Interviewer: The target is the head-tail connector protein from Thauera: MSPSLTDLKAFLRVTHDDDDALLTRLMGSALREALAWMDDARLPAVPGPAVEVDLPEDVVQGAFLLVQADYDGDPAKREGYRKAACSLLRPYSKVL

The starting binder is a nanobody, numbered sequentially: QVQLVESGGGSVQPGESLRLSCQASGRTLQVAYMAWYRQAPGKQRELVARITSSGGTRYGDSAWGRFTISRDNTRNTVYLQMTSLNVEDTAVYYCNGLYIDDDEYFTVYEYWGRGTQVTVSS

Co-folded model of the target and the binder:
């Protein structure tokens, strides 16, 4: 699936548009971090033209929690959000 | 649209070195990571090396200790320095990249190059 800014704002319970640029930047950073967890176990059979990646729901939710960790502004909760995100992402990773 | 173009492949003798390059061109998208994969005849494609946008690296078992992946952050170019090559390294090497487009949706695209042949023979 491909999440939208609207989906992210719903997860965060943001009802205004004032932070759209910030949330877009945070979501990009969160996706880059989440994708770094995913290992090559999902390799395509052969090279081909560009393919839209169908993101697992857990990976999308992990990315949303990473955004929440940075957007919430409560340092005491940040570690908890990140730990929850890592728990969702860990099954997509191989330890090397 | 992004295009990945590999270069630097060729024929070498065992023990020699090669450096592969992969340059991304076309539409500007945010890179999540870039990687090198290889596929020898009759074998499955395998990860050789991966580098994230933050510079984190990961190596496949066959490459560890002999190959180095690096990235030029200013030119969207990734390199694979291969040393101590042996006949088992003979394969087509493919550049791979995951890119994020943030137009309305945060869509992740996977791109592959056409590959470059590396042949190691005595």
């Amino acid at each position: 699936m491909s999440p939208s800014l609207t989906d992210l704002k719903a997860f965060l319970r943001v009802t205004h548009d004032d932070d759209d640029a910030l949330l877009t930047r945070l979501m990009g950073s969160a996706l880059r971090e989440a994708l770094a967890w995913m290992d090559d176990a999902r390799l395509p059979a052969v090279p081909g033209p560009a393919v839209e990646v169908d993101l697992p729901e857990d990976v999308v939710q992990g990315a949303f929690l990473l955004v929440q960790a940075d957007y919430d502004g409560d340092p005491a909760k940040r570690e908890g959000y990140r730990k929850a995100a890592c728990s969702l992402l860990r099954p997509y990773s191989k330890v090397l | 649209q992004v295009q990945l173009v590999e270069s630097g492949g060729g024929s070498v003798q065992p023990g020699e070195s090669l450096r592969l390059s992969c340059q991304a061109s076309g539409r500007t998208l945010q890179v999540a990571y870039m990687a090198w994969y290889r596929q020898a005849p009759g074998k499955q494609r395998e990860l050789v090396a991966r580098i994230t946008s933050s510079g984190g690296t990961r190596y496949g078992d066959s490459a560890w200790g002999r190959f180095t992946i690096s990235r030029d952050n200013t030119r969207n170019t990734v390199y694979l320095q291969m040393t101590s090559l042996n006949v088992e390294d003979t394969a087509v090497y493919y550049c791979n990249g995951l890119y994020i487009d943030d137009d309305e949706y945060f869509t992740v695209y996977e791109y592959w190059g056409r590959g470059t042949q590396v042949t190691v023979s005595s």

Designer: Every structure and effect here is computed by modelling the interface, not measured.

Interviewer: Take L98I+I100F+F106T, in the binder's CDR3 loop. Leu98 touches target Leu35, Ile100 touches target Leu31, Arg32 and Leu35, and Phe106 nestles among target Pro3, Ser4, Leu5, Thr24, Met27 and Leu31. Is this candidate predicted to bind better, worse or the same?

Designer: Far worse, with no reliable placement on the target. Reshaping these hydrophobic side chains probably spoils the fit, but no single swap can be blamed. The starting design remains the parent, our best so far.

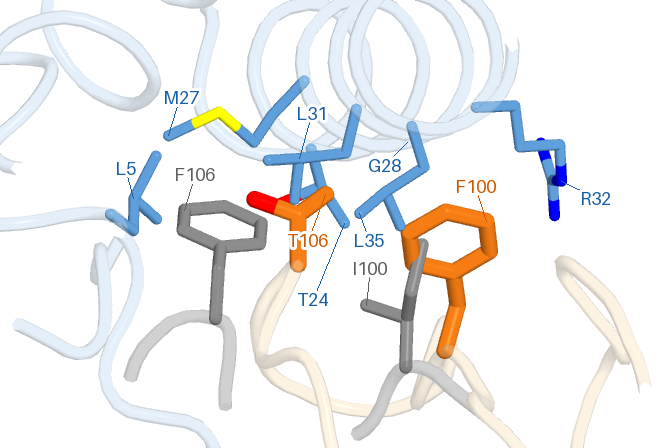
F106T and I100F near target Leu5, Met27, Leu31 and Leu35, with old side chains gray, new ones orange and target residues blue. Here and below, any dashes link polar atoms that lie close in one sampled model; the text follows the consensus of the predictions, so the two can differ.

Interviewer: Does F106V+Y111G improve predicted binding? Besides Phe106, it replaces binder Tyr111, which rests on target Ala50.

Designer: No, it makes it much worse, and the model cannot settle on a complex. Valine is shorter than phenylalanine and glycine has no side chain, so both sites may lose packing.

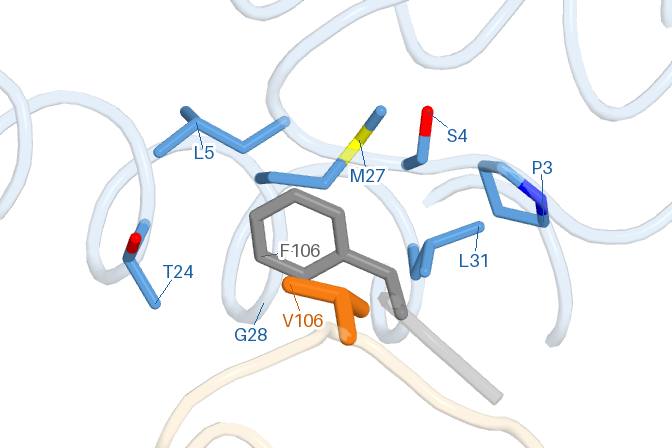
F106V beside target Pro3, Leu5, Met27 and Leu31.

Interviewer: If F106R alone went in, replacing the ring against target Leu5, Met27 and Leu31, would the modelled complex be more or less stable?

Designer: Far less stable, again without a trustworthy arrangement. Arginine is long enough, but it likely brings charge into a largely hydrophobic pocket.

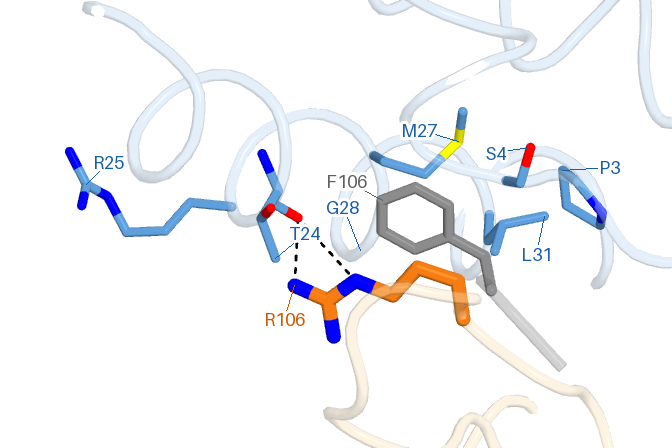
F106R beside target Thr24, Met27 and Leu31.

Interviewer: Is predicted binding better after Y59F+I100V+Y105P, or not? Binder Tyr59, in CDR2, has no lasting contact, Ile100 lies on the target helix, and Tyr105 touches target Ser2 and Ser4.

Designer: Not better, it's worse. Val100 keeps target Leu31 and Arg32 but loses Leu35, Pro105 shifts to target Thr24 and Gly28, and Phe59 stays clear. Shorter reach or a stiffer loop could be responsible.

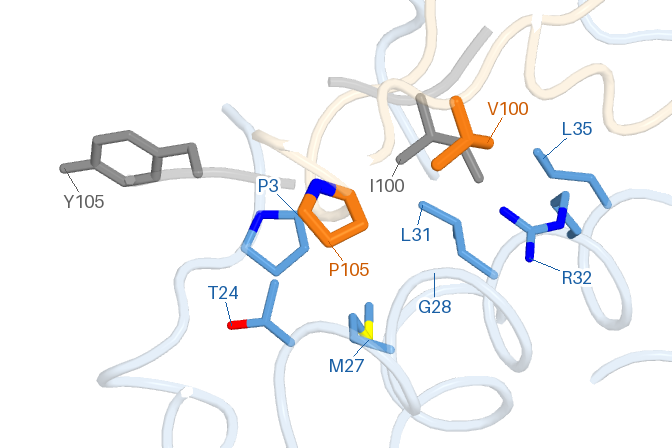
I100V and Y105P near target Thr24, Gly28, Leu31, Arg32 and Leu35.

Interviewer: Does T52Y+I100V+Y109F reduce predicted affinity? Binder Thr52 grazes target Ala36, Ile100 spans target Leu31, Arg32 and Leu35, and Tyr109 leans on target Glu52.

Designer: Yes, it reduces it. Tyr52 now presses on Ala36 and Phe109 keeps Glu52, but Val100 holds only Leu31. Binder Arg45 and Arg50 also lose hydrogen bonds to the target backbone, so the cost may be shared.

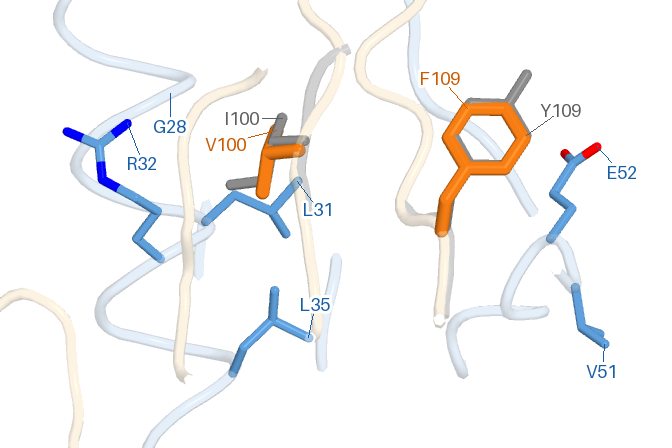
I100V and Y109F near target Leu31, Arg32, Leu35 and Glu52.

Interviewer: Which direction does predicted affinity move with F106G? Phe106 fills its pocket and also makes a backbone hydrogen bond with target Pro3.

Designer: Sharply downward, with no dependable docking. Glycine could still offer that backbone bond, so the missing ring, perhaps with added flexibility, is the likelier problem.

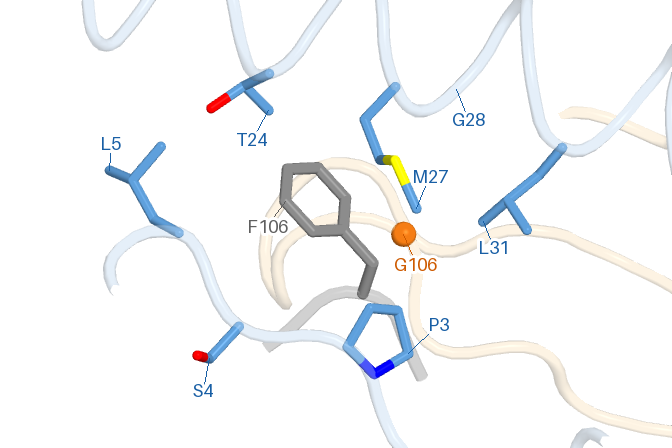
F106G beside target Pro3, Leu5, Met27 and Leu31.

Interviewer: How does R50F compare with the parent? Binder Arg50, in CDR2, touches target Ala36 and hydrogen-bonds to the backbone of Ala36 and Met38.

Designer: It is predicted to be far worse. Phe50 only brushes target Ala36 and Lys94. Exposed backbone carbonyls presumably need a hydrogen-bond donor, which phenylalanine's side chain lacks.

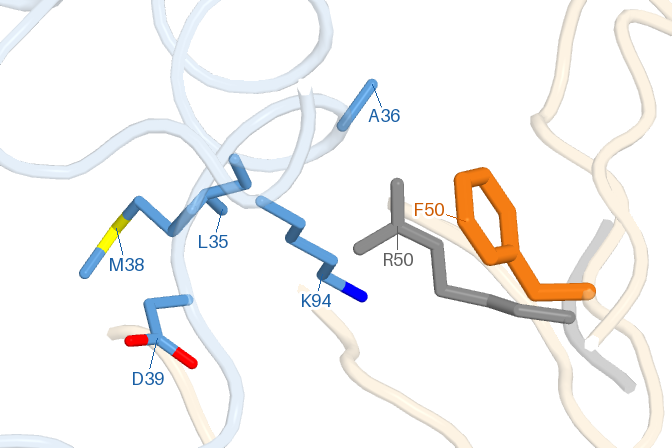
R50F near target Ala36, Met38 and Lys94.

Interviewer: Does V108T improve predicted binding? Binder Val108 sits against target Leu35, Val53 and Leu55 and pairs its backbone with Val53.

Designer: No, it makes it far worse, and no convincing complex emerges. Threonine has nearly valine's shape, so the likely trouble is its hydroxyl among hydrophobic neighbors.

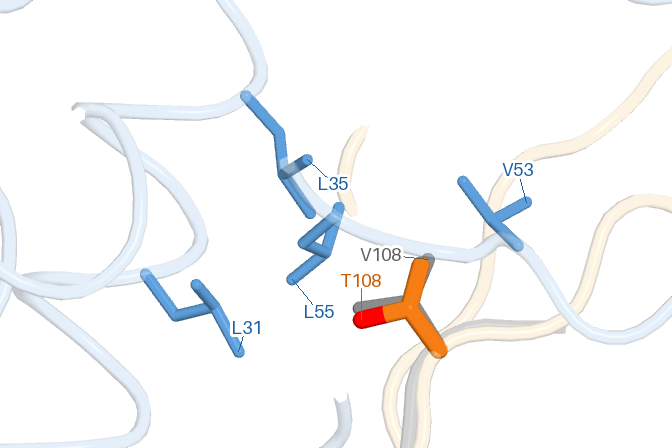
V108T beside target Leu35, Val53 and Leu55.

Interviewer: With Y33L+Y105H, would the modelled complex be more or less stable? Binder Tyr33, in CDR1, skims target Leu35 and Arg42, while Tyr105 meets target Ser2 and Ser4.

Designer: About equally stable, so the parent stays. Leu33 still skims Leu35 and His105 keeps Ser4. Both positions seem fairly tolerant.

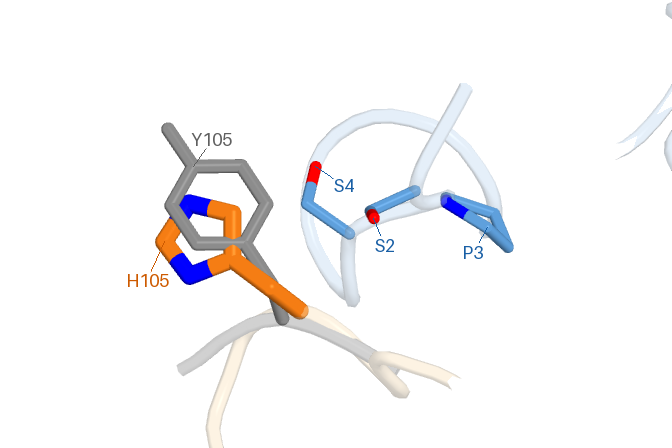
Y105H beside target Ser2, Pro3 and Ser4.

Interviewer: Is predicted binding better after Y33D, which puts an acid in place of that lightly touching tyrosine?

Designer: Not better, essentially unchanged. Asp33 forms a salt bridge with target Arg32, but binder Gln30 and Ala32 lose their contacts with that arginine. The gain may simply offset the losses.

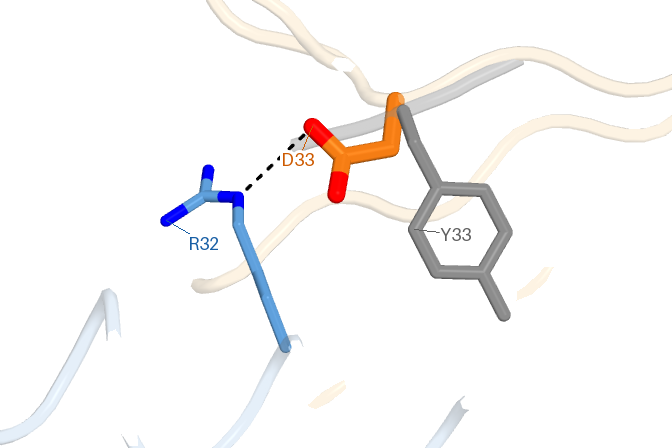
Y33D beside target Arg32, with the old binder laid onto the new pose.

Interviewer: Does R50N+F106L+Y109L reduce predicted affinity? It replaces the binder's arginine bonded to target backbone, its pocket ring and its tyrosine on target Glu52.

Designer: Yes, greatly, leaving the binder's position uncertain. Asparagine may be too short and leucine a poor substitute for a ring, but the swaps can't be separated.

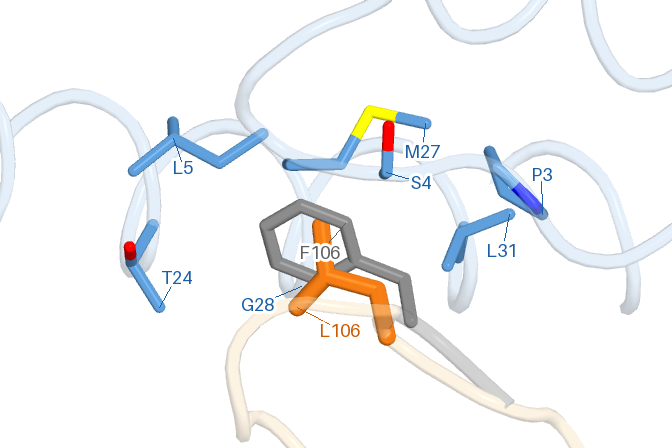
F106L beside target Leu5, Thr24, Met27 and Leu31.

Interviewer: Which way does predicted affinity move with E110S? Binder Glu110, in CDR3, has a salt bridge with target Arg42 and a backbone hydrogen bond with target Val51.

Designer: Upward, and this candidate becomes the parent. Ser110 keeps the backbone bond and gives up the salt bridge. The contacts don't explain the gain, though a small neutral side chain may sit more easily beside the target's loop.

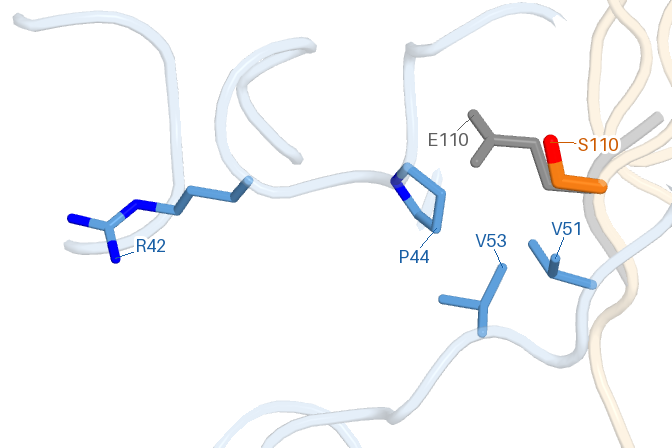
E110S near target Arg42, Pro44 and Val51.

Interviewer: Is V31P+D102E predicted to be better, worse or the same? Binder Val31, in CDR1, grazes target Arg32, and Asp102, in CDR3, touches target Thr24.

Designer: About the same, so neither swap is kept. Pro31 also grazes Arg32, and Glu102 comes only loosely against target Thr24, Gly28 and Arg32. Neither seems to add a firm contact.

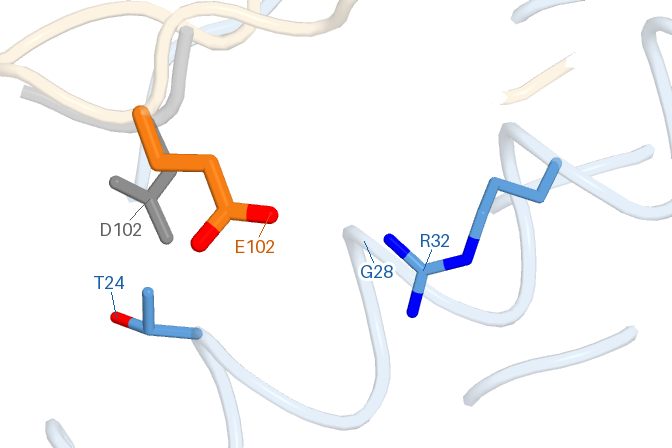
D102E near target Thr24, Gly28 and Arg32.

Interviewer: Does R58I+D102E improve predicted binding? In this parent, binder Arg58, in CDR2, hovers loosely over target Ala36 through Asp40 and Lys94, and Asp102 touches target Thr24.

Designer: Yes, and both swaps carry forward. Ile58 settles against target Trp37, and Glu102 forms a salt bridge with target Arg32. Hydrophobic packing and glutamate's longer reach may both help. Since D102E brought no gain alongside V31P, R58I may be what matters, but it never appears alone.

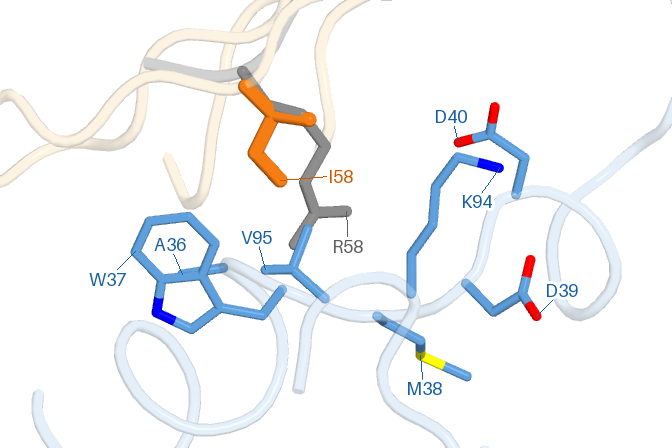
R58I near target Trp37, Asp39 and Lys94.

Interviewer: If I100V+T107R+Y109F went in, would the modelled complex be more or less stable? Binder Ile100 covers target Leu31, Arg32 and Leu35, while Thr107 and Tyr109 both touch target Glu52.

Designer: About equally stable, so the parent stands. Arg107 and Phe109 stay on Glu52, while Val100 loses Leu35. A small gain and a small loss could be cancelling.

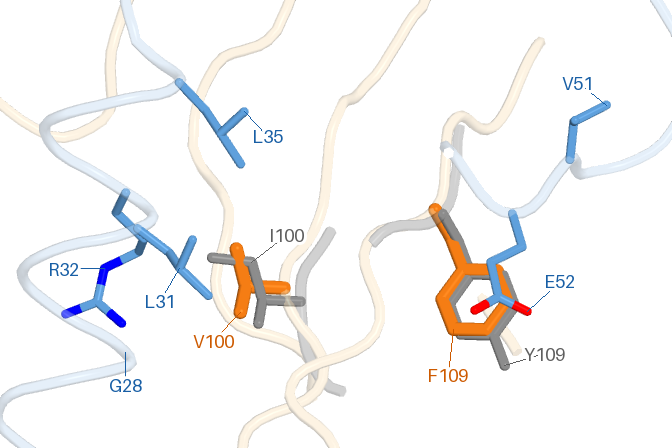
I100V and Y109F near target Leu31, Leu35, Val51 and Glu52.

Interviewer: Is predicted binding better after T28S+I100V+S110E, or not? Binder Thr28, in CDR1, has no persistent contact, Ile100 lies along the target helix, and Ser110 now touches target Pro44 while bonding to Val51's backbone.

Designer: Not better, it's far worse. Ser28 stays clear and Val100 holds only target Leu31. Glu110 keeps the backbone bond, but loses Pro44 without regaining its salt bridge. That fits the earlier preference for serine, although the other swaps may contribute.

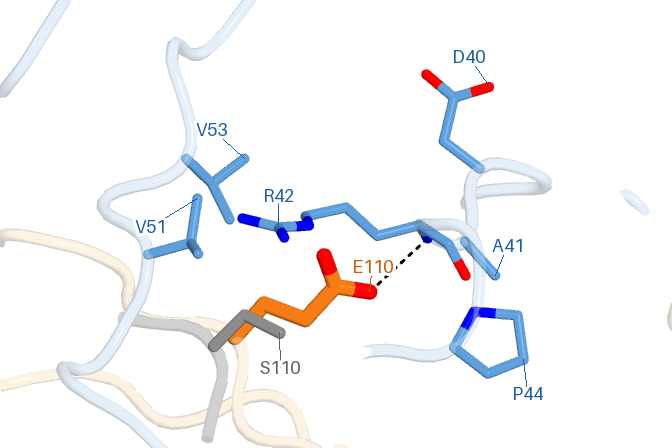
S110E near target Arg42, Pro44 and Val51.

Interviewer: Does V31P+T107R+Y109F reduce predicted affinity? Binder Val31 brushes target Arg32, and Thr107 and Tyr109 flank target Glu52.

Designer: No, it raises it, and all three swaps are kept. The new residues touch the same partners, with no salt bridge from Arg107, so the contacts leave the gain unclear. The same pair at 107 and 109 was neutral with I100V, suggesting that keeping Ile100, adding Pro31, or both make the difference.

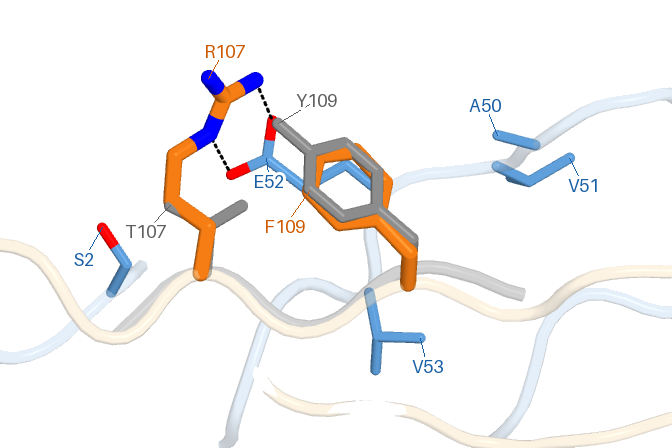
Y109F and T107R near target Ala50, Val51, Glu52 and Val53.

Interviewer: Which design comes out best overall?

Designer: That one, carrying V31P+R58I+D102E+T107R+Y109F+E110S. It is predicted to bind far better than the start, with a confidently modelled interface: QVQLVESGGGSVQPGESLRLSCQASGRTLQPAYMAWYRQAPGKQRELVARITSSGGTIYGDSAWGRFTISRDNTRNTVYLQMTSLNVEDTAVYYCNGLYIDEDEYFRVFSYWGRGTQVTVSS

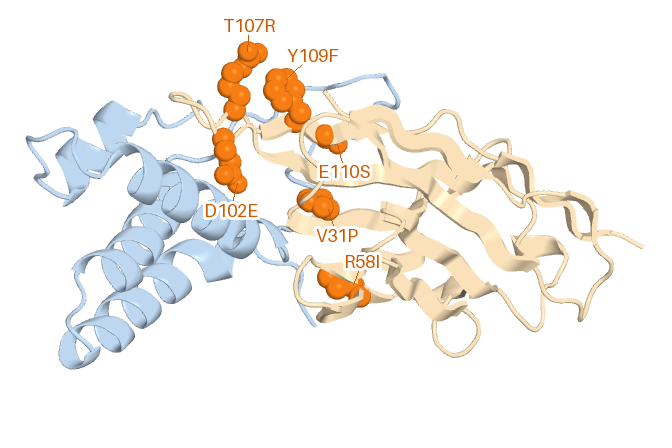
The whole final complex, with the target pale blue, the binder pale orange and side chains that differ from the start as orange spheres.

Interviewer: What does this target want from a binder?

Designer: The predictions favor a hydrophobic CDR3 core. Binder Phe106 fills the pocket around target Leu5, Met27 and Leu31, Val108 meets target Leu35, Val53 and Leu55, and Leu98 and Ile100 cover the neighboring helix. The backbones of binder 108 and 110 pair with target Val53 and Val51, while binder Arg50 donates hydrogen bonds to the backbone of target Ala36 and Met38.

Around that core, they favor a small neutral serine at binder 110. Isoleucine at 58 against target Trp37 and glutamate at 102 facing target Arg32 are supported as a pair, and Pro31, Arg107 and Phe109 as a group.

They argue against removing or charging the ring at 106, adding polarity at 108 and putting phenylalanine at 50. Valine at 100 is doubtful too, since no candidate carrying it improves. A salt bridge alone is no assurance: adding one at 33 leaves predicted binding unchanged, and giving one up at 110 improves it.